# Shaping a minibinder for ribosomal protein bS6

The target is small ribosomal subunit protein bS6 from Caminibacter mediatlanticus.

Target sequence: MSLRHYETMVIVKPTLTDEEKEAIIDNIKKVISDFKGEVVAVDNIGVRELAYPIEKFERGHYYIIYYKAPAEAVIELERQLRYNEEVLRFMTVKYETKKDIKRWEEMAKNV

Starting binder sequence: EEEEEEEVTLEELWELMPDDSPYSAEWFEILVQAGRVLPPERRKRWKRLAKRQIREYKEELAR

In silico complex, binder last:
Amino acid sequence: MSLRHYETMVIVKPTLTDEEKEAIIDNIKKVISDFKGEVVAVDNIGVRELAYPIEKFERGHYYIIYYKAPAEAVIELERQLRYNEEVLRFMTVKYETKKDIKRWEEMAKNV
Amino acid sequence: EEEEEEEVTLEELWELMPDDSPYSAEWFEILVQAGRVLPPERRKRWKRLAKRQIREYKEELAR
């Protein structure tokens, strides 16, 4: 399997307990690991005001997950995120060029 | 080997999105919400990468 470089932003409900948030992150790591990928860094940004409310929440808890994985892992991860009621939004971007991957490595290192 | 990067705007991304896709509004919302936390250079990179992903999705729909 060819591993590619991904960055997934996940916004979760701000009312979650620390244990509930940790469970979400642990599941992300498990899905990626099941496909022989590796989570390189988890940037726990924290609670921020949303640009506009989502499901009546005016704030969200932001994470950025830096991981290397096969594309199949991303498909399954996003499927699970879509059906998790505690996840407000998510989006994944892929880093493909040599220049972009170098930037990805720098960002993950500085988390 | 260096590429010149043109700045992608949110308006450009909104105009690019499929009109009838059930996911278009969610993709736009995520890009707007990402602006709340990303510094300018990362925001610019994210938008560029997002534009590529949207184009690929539209090409798949068009066959």

All structures and effects on binding described here are predicted by computation, and none is measured in a laboratory.

## Helix 2 and the target's Y52 and R89

The binder's E29, on helix 2, rests against the target's Y52 and forms a salt bridge with its R89. What does E29D do by shortening this acid?

Predicted affinity increases, and this candidate becomes the working design. D29 keeps both contacts, adds a hydrogen bond to Y52 and packs against R89, while the binder's E26 gains contacts with the target's R82 and R89. The shorter side chain probably places its carboxylate better between the tyrosine and the arginine.

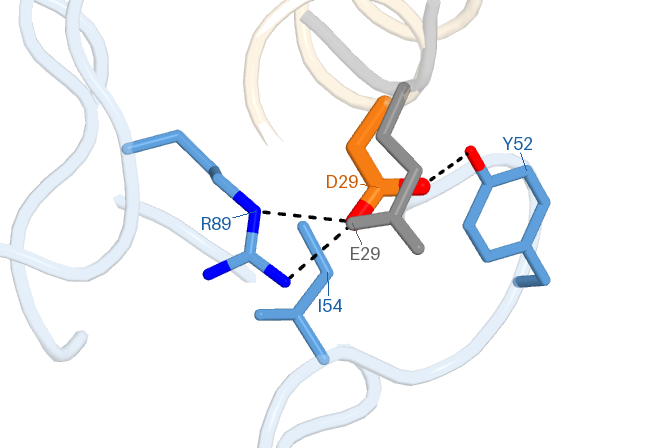
E29D beside the target's Y52, I54 and R89, with the old side chain gray, the new one orange and target residues blue. Throughout, dashed lines are the polar contacts of just the one model drawn; the discussion ignores those that don't recur across predictions.

The binder's Q33 nestles among the target's I11, L50, A51, I54 and Y62, and hydrogen-bonds to the backbone of A51 and Y52. How does an aromatic ring, Q33F, fare here?

It is expected to reduce affinity greatly and is dropped. No reliable bound structure emerges. Although the surroundings are largely hydrophobic, phenylalanine may be too bulky, and its ring cannot replace the amide's hydrogen bonds.

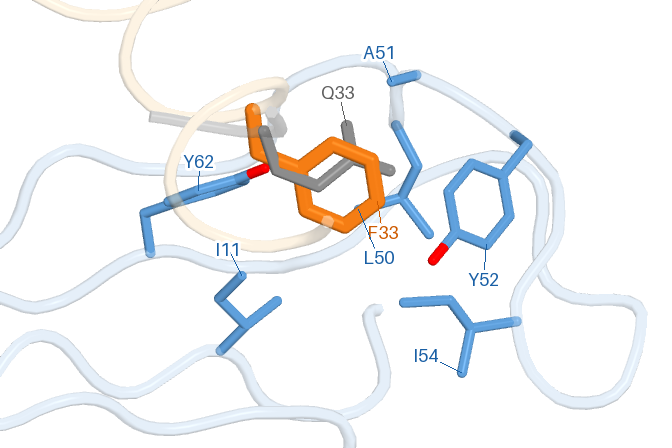
Q33F among the target's I11, L50, A51, Y52, I54 and Y62.

The binder's E26 pairs with the target's R82 and touches R89, while the binder's V32 leans on the target's Y52. What follows from E26D+V32F?

Predicted affinity decreases, so neither change stays. D26 forms its salt bridge with R89 in place of R82, and F32 reaches the target's A51 as well as Y52. Either the lost pairing or the larger ring could be responsible.

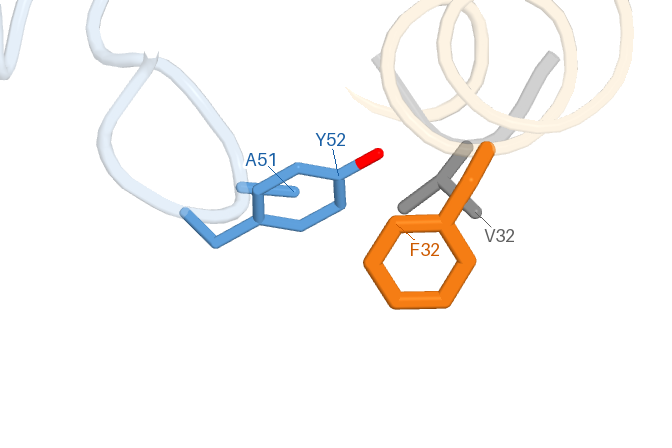
V32F next to the target's A51 and Y52.

Suppose the binder's E26, still paired with the target's R82, becomes neutral, and its I30, which touches the target's M9, I11, R89, F90 and M91, becomes smaller. What is the effect of E26N+I30V?

The pair is expected to enhance affinity and joins the working design. N26 hydrogen-bonds to the backbone of F90, V30 keeps all its neighbours except I11, and the binder's Y23 now hydrogen-bonds to R82. The new hydrogen bonds may outweigh the lost salt bridge, though neither change can be credited alone.

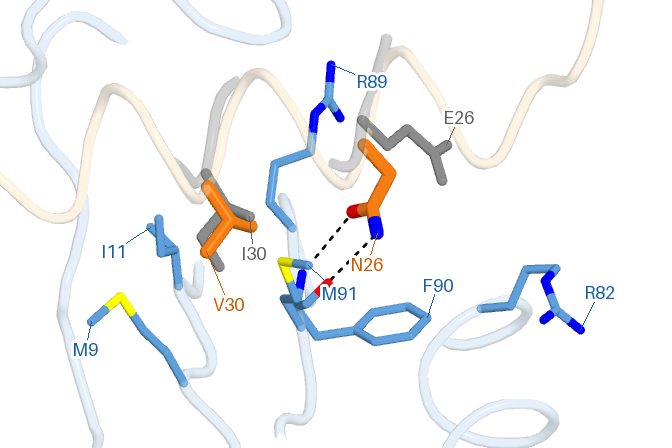
E26N+I30V with the target's M9, I11, R82, R89, F90 and M91.

The binder's D29 now touches the target's I54, besides bonding to its Y52 and R89. What happens with a longer, neutral amide, D29Q?

Predicted affinity falls, and D29 stays. Q29 makes a hydrogen bond to R89 in place of the salt bridge, and loses both the bond to Y52 and the contact with I54. New polar contacts elsewhere apparently do not compensate.

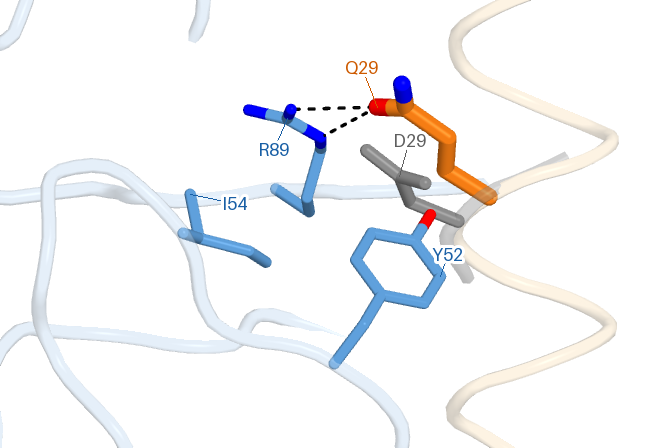
D29Q near the target's Y52, I54 and R89.

The binder's R36 touches the target's A51 and hydrogen-bonds to its E49 backbone. What if D29E+R36E reverses that charge while lengthening the acid bonded to the target's Y52 and R89?

This candidate is expected to reduce affinity and is set aside. E29 keeps the salt bridge but not the hydrogen bond to Y52, and E36 touches A51 without bonding to E49. The earlier preference for aspartate suggests that position 29 accounts for some of the loss.

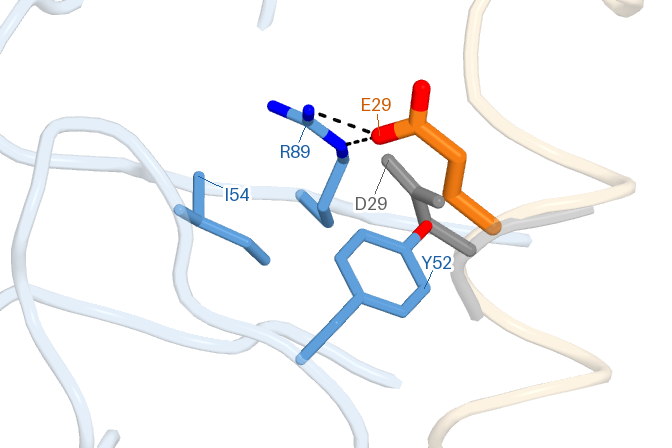
D29E with the target's Y52, I54 and R89.

## The target's strands around E7, Y62 and M91

The binder's L31 lies against the target's M91. How does the more flexible methionine of L31M compare?

Predicted affinity decreases, so leucine remains. M31 still touches M91, and the contacts do not explain the difference.

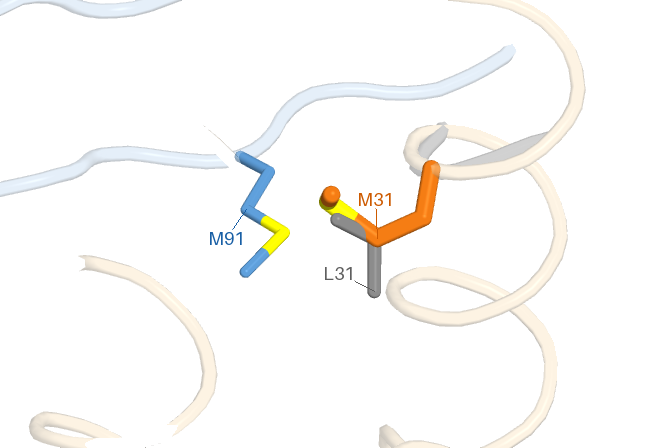
L31M beside the target's M91.

On helix 3, the binder's R42 forms a salt bridge with the target's E7, hydrogen-bonds to its Y66 and touches its M107. What does R42N do?

Predicted affinity is essentially unchanged, and the working design keeps R42. N42 only grazes M107, with both polar bonds gone. Those bonds may contribute little overall, perhaps because forming them means giving up favorable interactions with water.

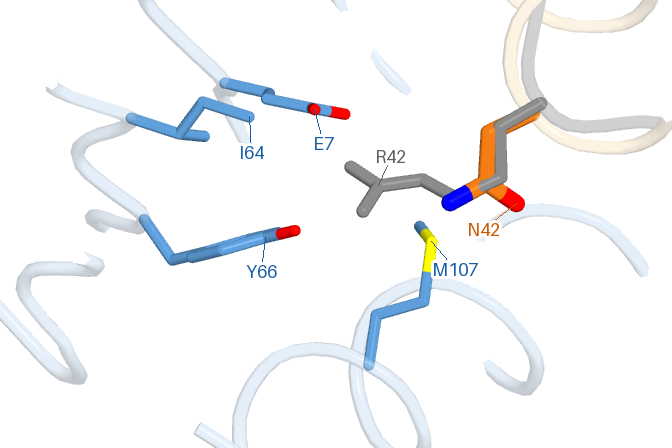
R42N with the target's E7, I64, Y66 and M107.

The binder's W46 hydrogen-bonds to the target's E7 and covers its M9, M91 and V93, while the binder's Y23 bonds to the target's R82. What comes of replacing both rings through Y23E+W46V?

The changes are expected to reduce affinity, and both rings stay. E23 has no lasting contact with the target, and V46 scarcely reaches E7, M91 and V93. Valine probably leaves a gap over the strands, although the loss at position 23 may matter too.

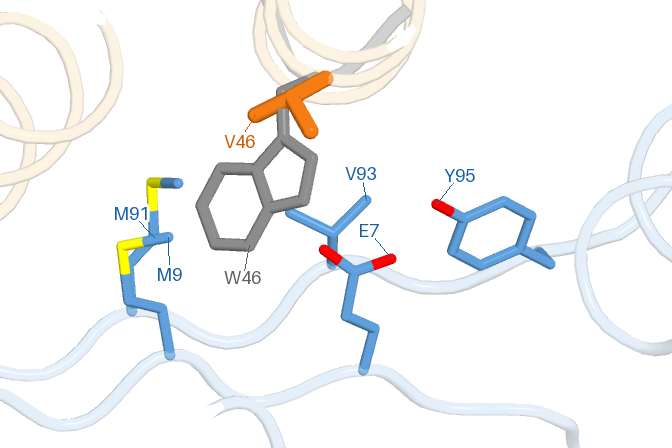
W46V facing the target's E7, M9, M91, V93 and Y95.

The binder's V37, at the end of helix 2, touches the target's I45 and Y62, whereas the binder's E1 has no stable partner on the target. How does E1G+V37I fare?

Predicted affinity increases, and both changes are carried forward. I37 lies against the target's R48 and Y62, while the binder's Q33 and R36 lose some hydrogen bonds involving backbone atoms. A better fit of the larger side chain is plausible, but an indirect effect of G1 cannot be excluded.

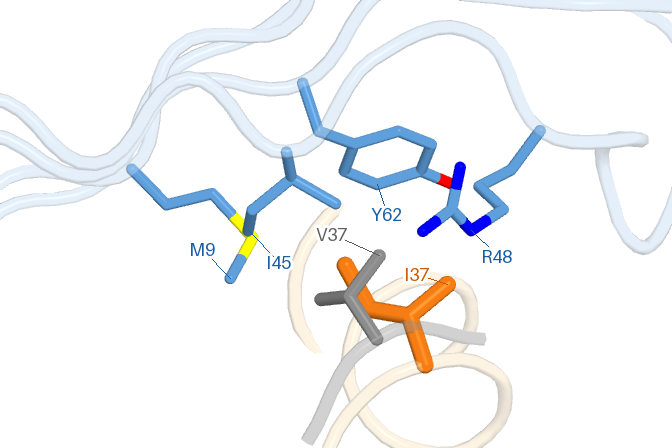
V37I among the target's M9, I45, R48 and Y62.

## Helices 2 and 3 across the target's face

The binder's L49 sits on the target's V93 and Y95, and its D29 bonds to the target's Y52 and R89. What happens when D29S+L49F shrinks the acid to serine and enlarges the leucine?

Predicted affinity drops sharply, and the candidate is discarded. Its placement on the target is too uncertain to show new contacts. Serine cannot form the salt bridge, and phenylalanine may crowd the strand, so either could contribute.

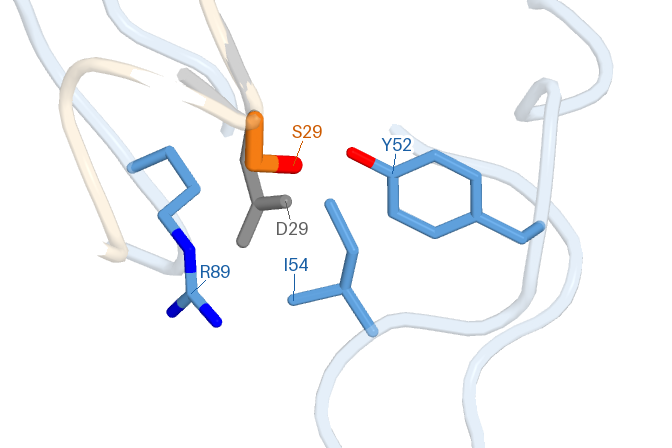
D29S overlaid on the working design's pose, near the target's Y52, I54 and R89.

The binder's Q33 still bonds to the target's A51 backbone from its largely hydrophobic niche, and the binder's own R48 pairs with the target's D100. What does Q33R+R48N bring?

A large decrease in affinity is predicted, leaving the working design as it is. No dependable complex is found. Alongside the phenylalanine result, this suggests that position 33 has little room for larger residues, though removing the D100 salt bridge may add to the cost.

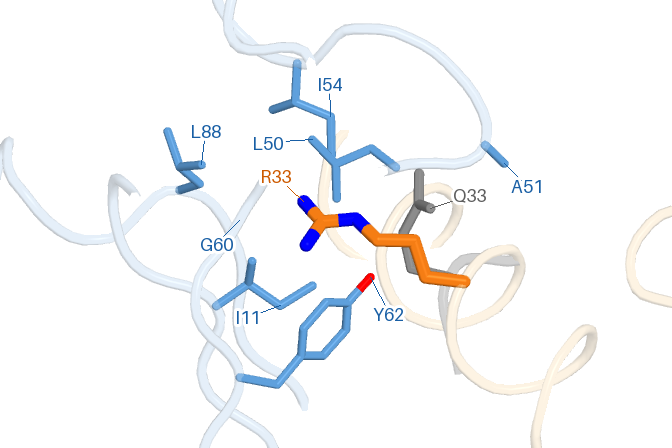
Q33R placed on the working design's pose, among target residues including I11, L50, A51, I54 and Y62.

The binder's R36 now just rests on the target's A51, while its R52 forms salt bridges with the target's E96 and D100. What if R36V+R52N removes both charges?

Predicted affinity stays about level, and the changes are not adopted. V36 brushes the target's E49 and A51, N52 makes no persistent contact, and the binder's I37 picks up the target's M9. Both arginines seem dispensable, unless opposing effects cancel.

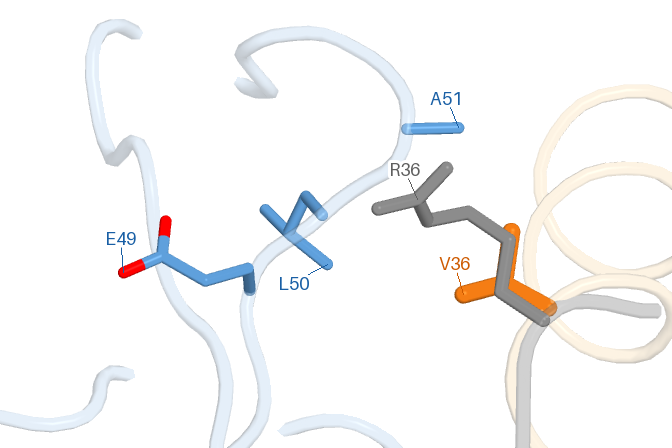
R36V alongside the target's E49, L50 and A51.

The binder's A50 lightly touches the target's M91 and V93, and its Q53 hydrogen-bonds to the target's T92 backbone. How does A50R+Q53T turn out?

It is expected to reduce affinity severely and is not kept. With no trustworthy bound arrangement, the reason is uncertain. A long, charged arginine may fit poorly against these hydrophobic residues, and threonine may be too short to reach the backbone.

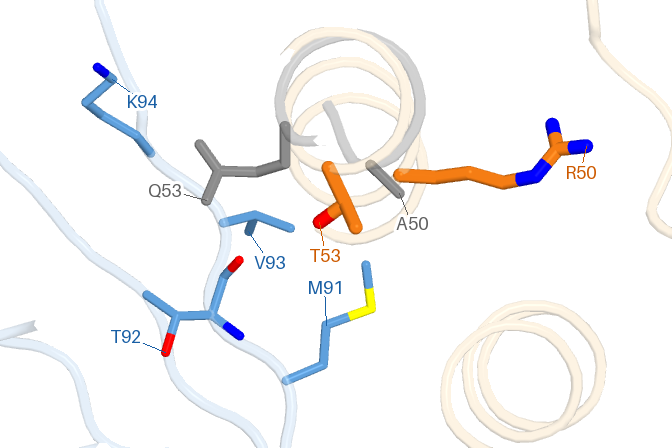
A50R+Q53T superimposed on the working design's pose, by the target's M91, T92, V93 and K94.

The binder's D29 pairs with the target's R89, and its R42 contacts the target's E7, Y66 and M107. What results from D29K+R42Y?

Predicted affinity decreases steeply, so both original residues remain. The binder cannot be placed with confidence. Lysine would put a positive charge beside R89, making repulsion a likely factor. Position 42 tolerates asparagine, but that does not establish room for tyrosine.

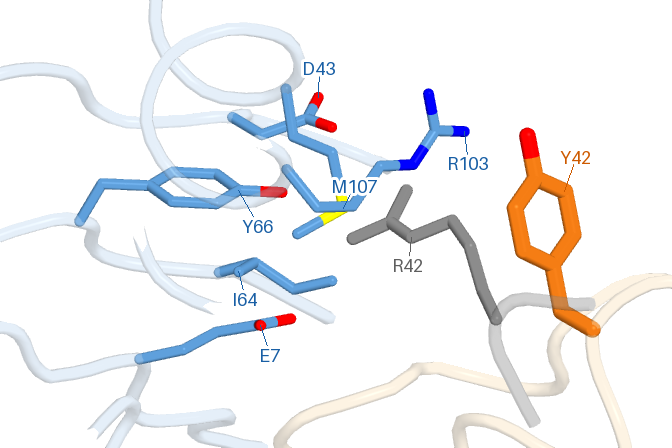
R42Y laid over the working design's pose, near target residues including E7, Y66, R103 and M107.

## The binder's residues around the target's M91

The binder's W27 lies against the target's M91, while its D29 engages the target's Y52, I54 and R89. Where does W27R+D29E lead?

Predicted affinity is much lower, and the pair is rejected. R27 still touches M91, and E29 retains the salt bridge but loses I54 and the hydrogen bond to Y52. The binder's E56 also loses its salt bridge with the target's K94. Arginine may be a poor partner for methionine, compounding the cost of the longer acid.

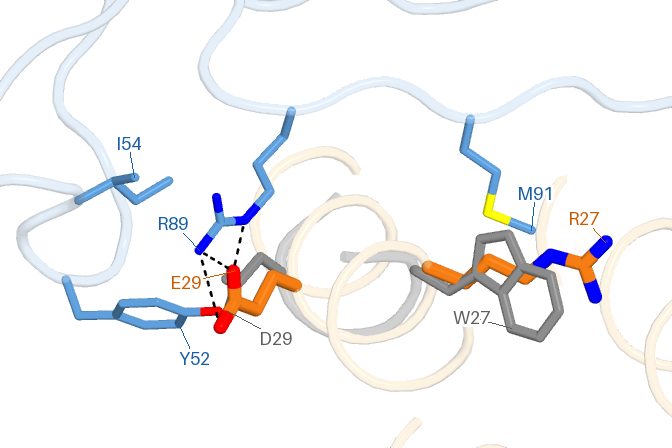
W27R+D29E with the target's Y52, I54, R89 and M91.

The binder's Q53 bonds to the target's T92 backbone, and its K47 has no regular contact with the target. What happens when K47L+Q53V makes both hydrophobic?

The pair is expected to enhance affinity and enters the working design. V53 gives up the hydrogen bond and settles against the target's M91 and V93, while L47 stays without a steady partner. The binder's I37 also gains contact with the target's M9. Added hydrophobic packing is a plausible reason, though the two changes are not separated.

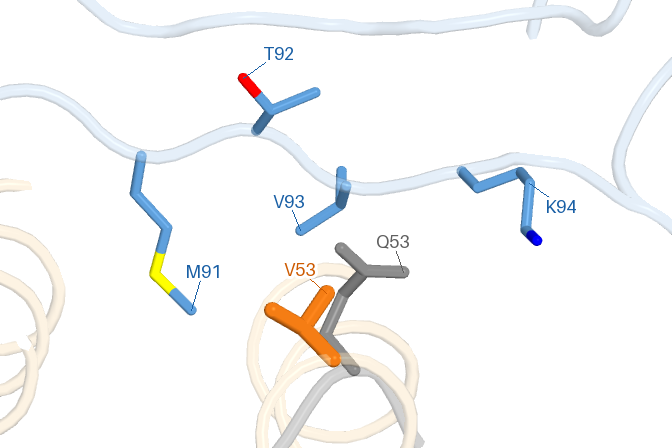
Q53V beside the target's M91, T92, V93 and K94.

## The whole interface

The best design carries E1G+E26N+D29 in place of E29, together with I30V+V37I+K47L+Q53V, and its predicted affinity is far higher than that of the starting binder.

Final binder sequence: GEEEEEEVTLEELWELMPDDSPYSANWFDVLVQAGRILPPERRKRWLRLAKRVIREYKEELAR

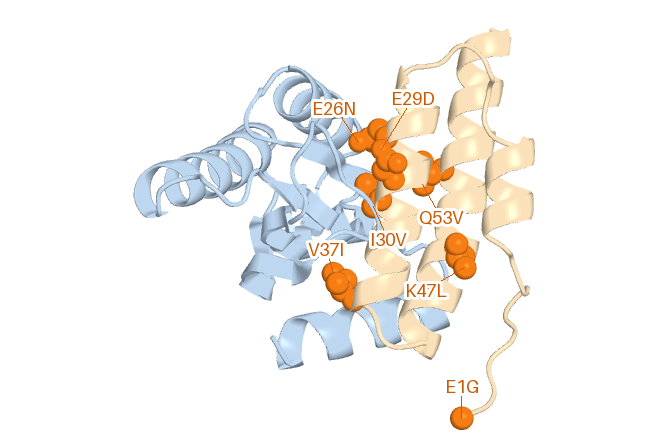
The final complex, with the target pale blue, the binder pale orange and side chains that differ from the start as orange spheres.

On the binder's helix 2, the predictions favor closely fitted polar residues. Position 29 does best with a short acid that engages both Y52 and R89 of the target, and aspartate outperforms glutamate and glutamine. Position 33 favors glutamine, slim enough to lie among hydrophobic residues while bonding to the target's A51 backbone. A small amide at 26, reaching the target's F90 backbone, is favored in combination with valine at 30.

Over the target's M9, Y62, M91, V93 and Y95, the favored design spreads hydrophobic side chains: tryptophans at binder positions 27 and 46, and aliphatic residues at 30, 31, 37, 49 and 53. Most of this evidence comes from paired changes, so individual preferences are less certain. The binder's arginines at 36, 42 and 52 appear replaceable with little predicted effect.

The predictions argue against a bulky residue at binder position 33 and methionine at 31. More tentatively, they disfavor serine or lysine at 29, a small residue at 46, and arginine at 27 or 50, where its charge would meet the target's hydrophobic strand.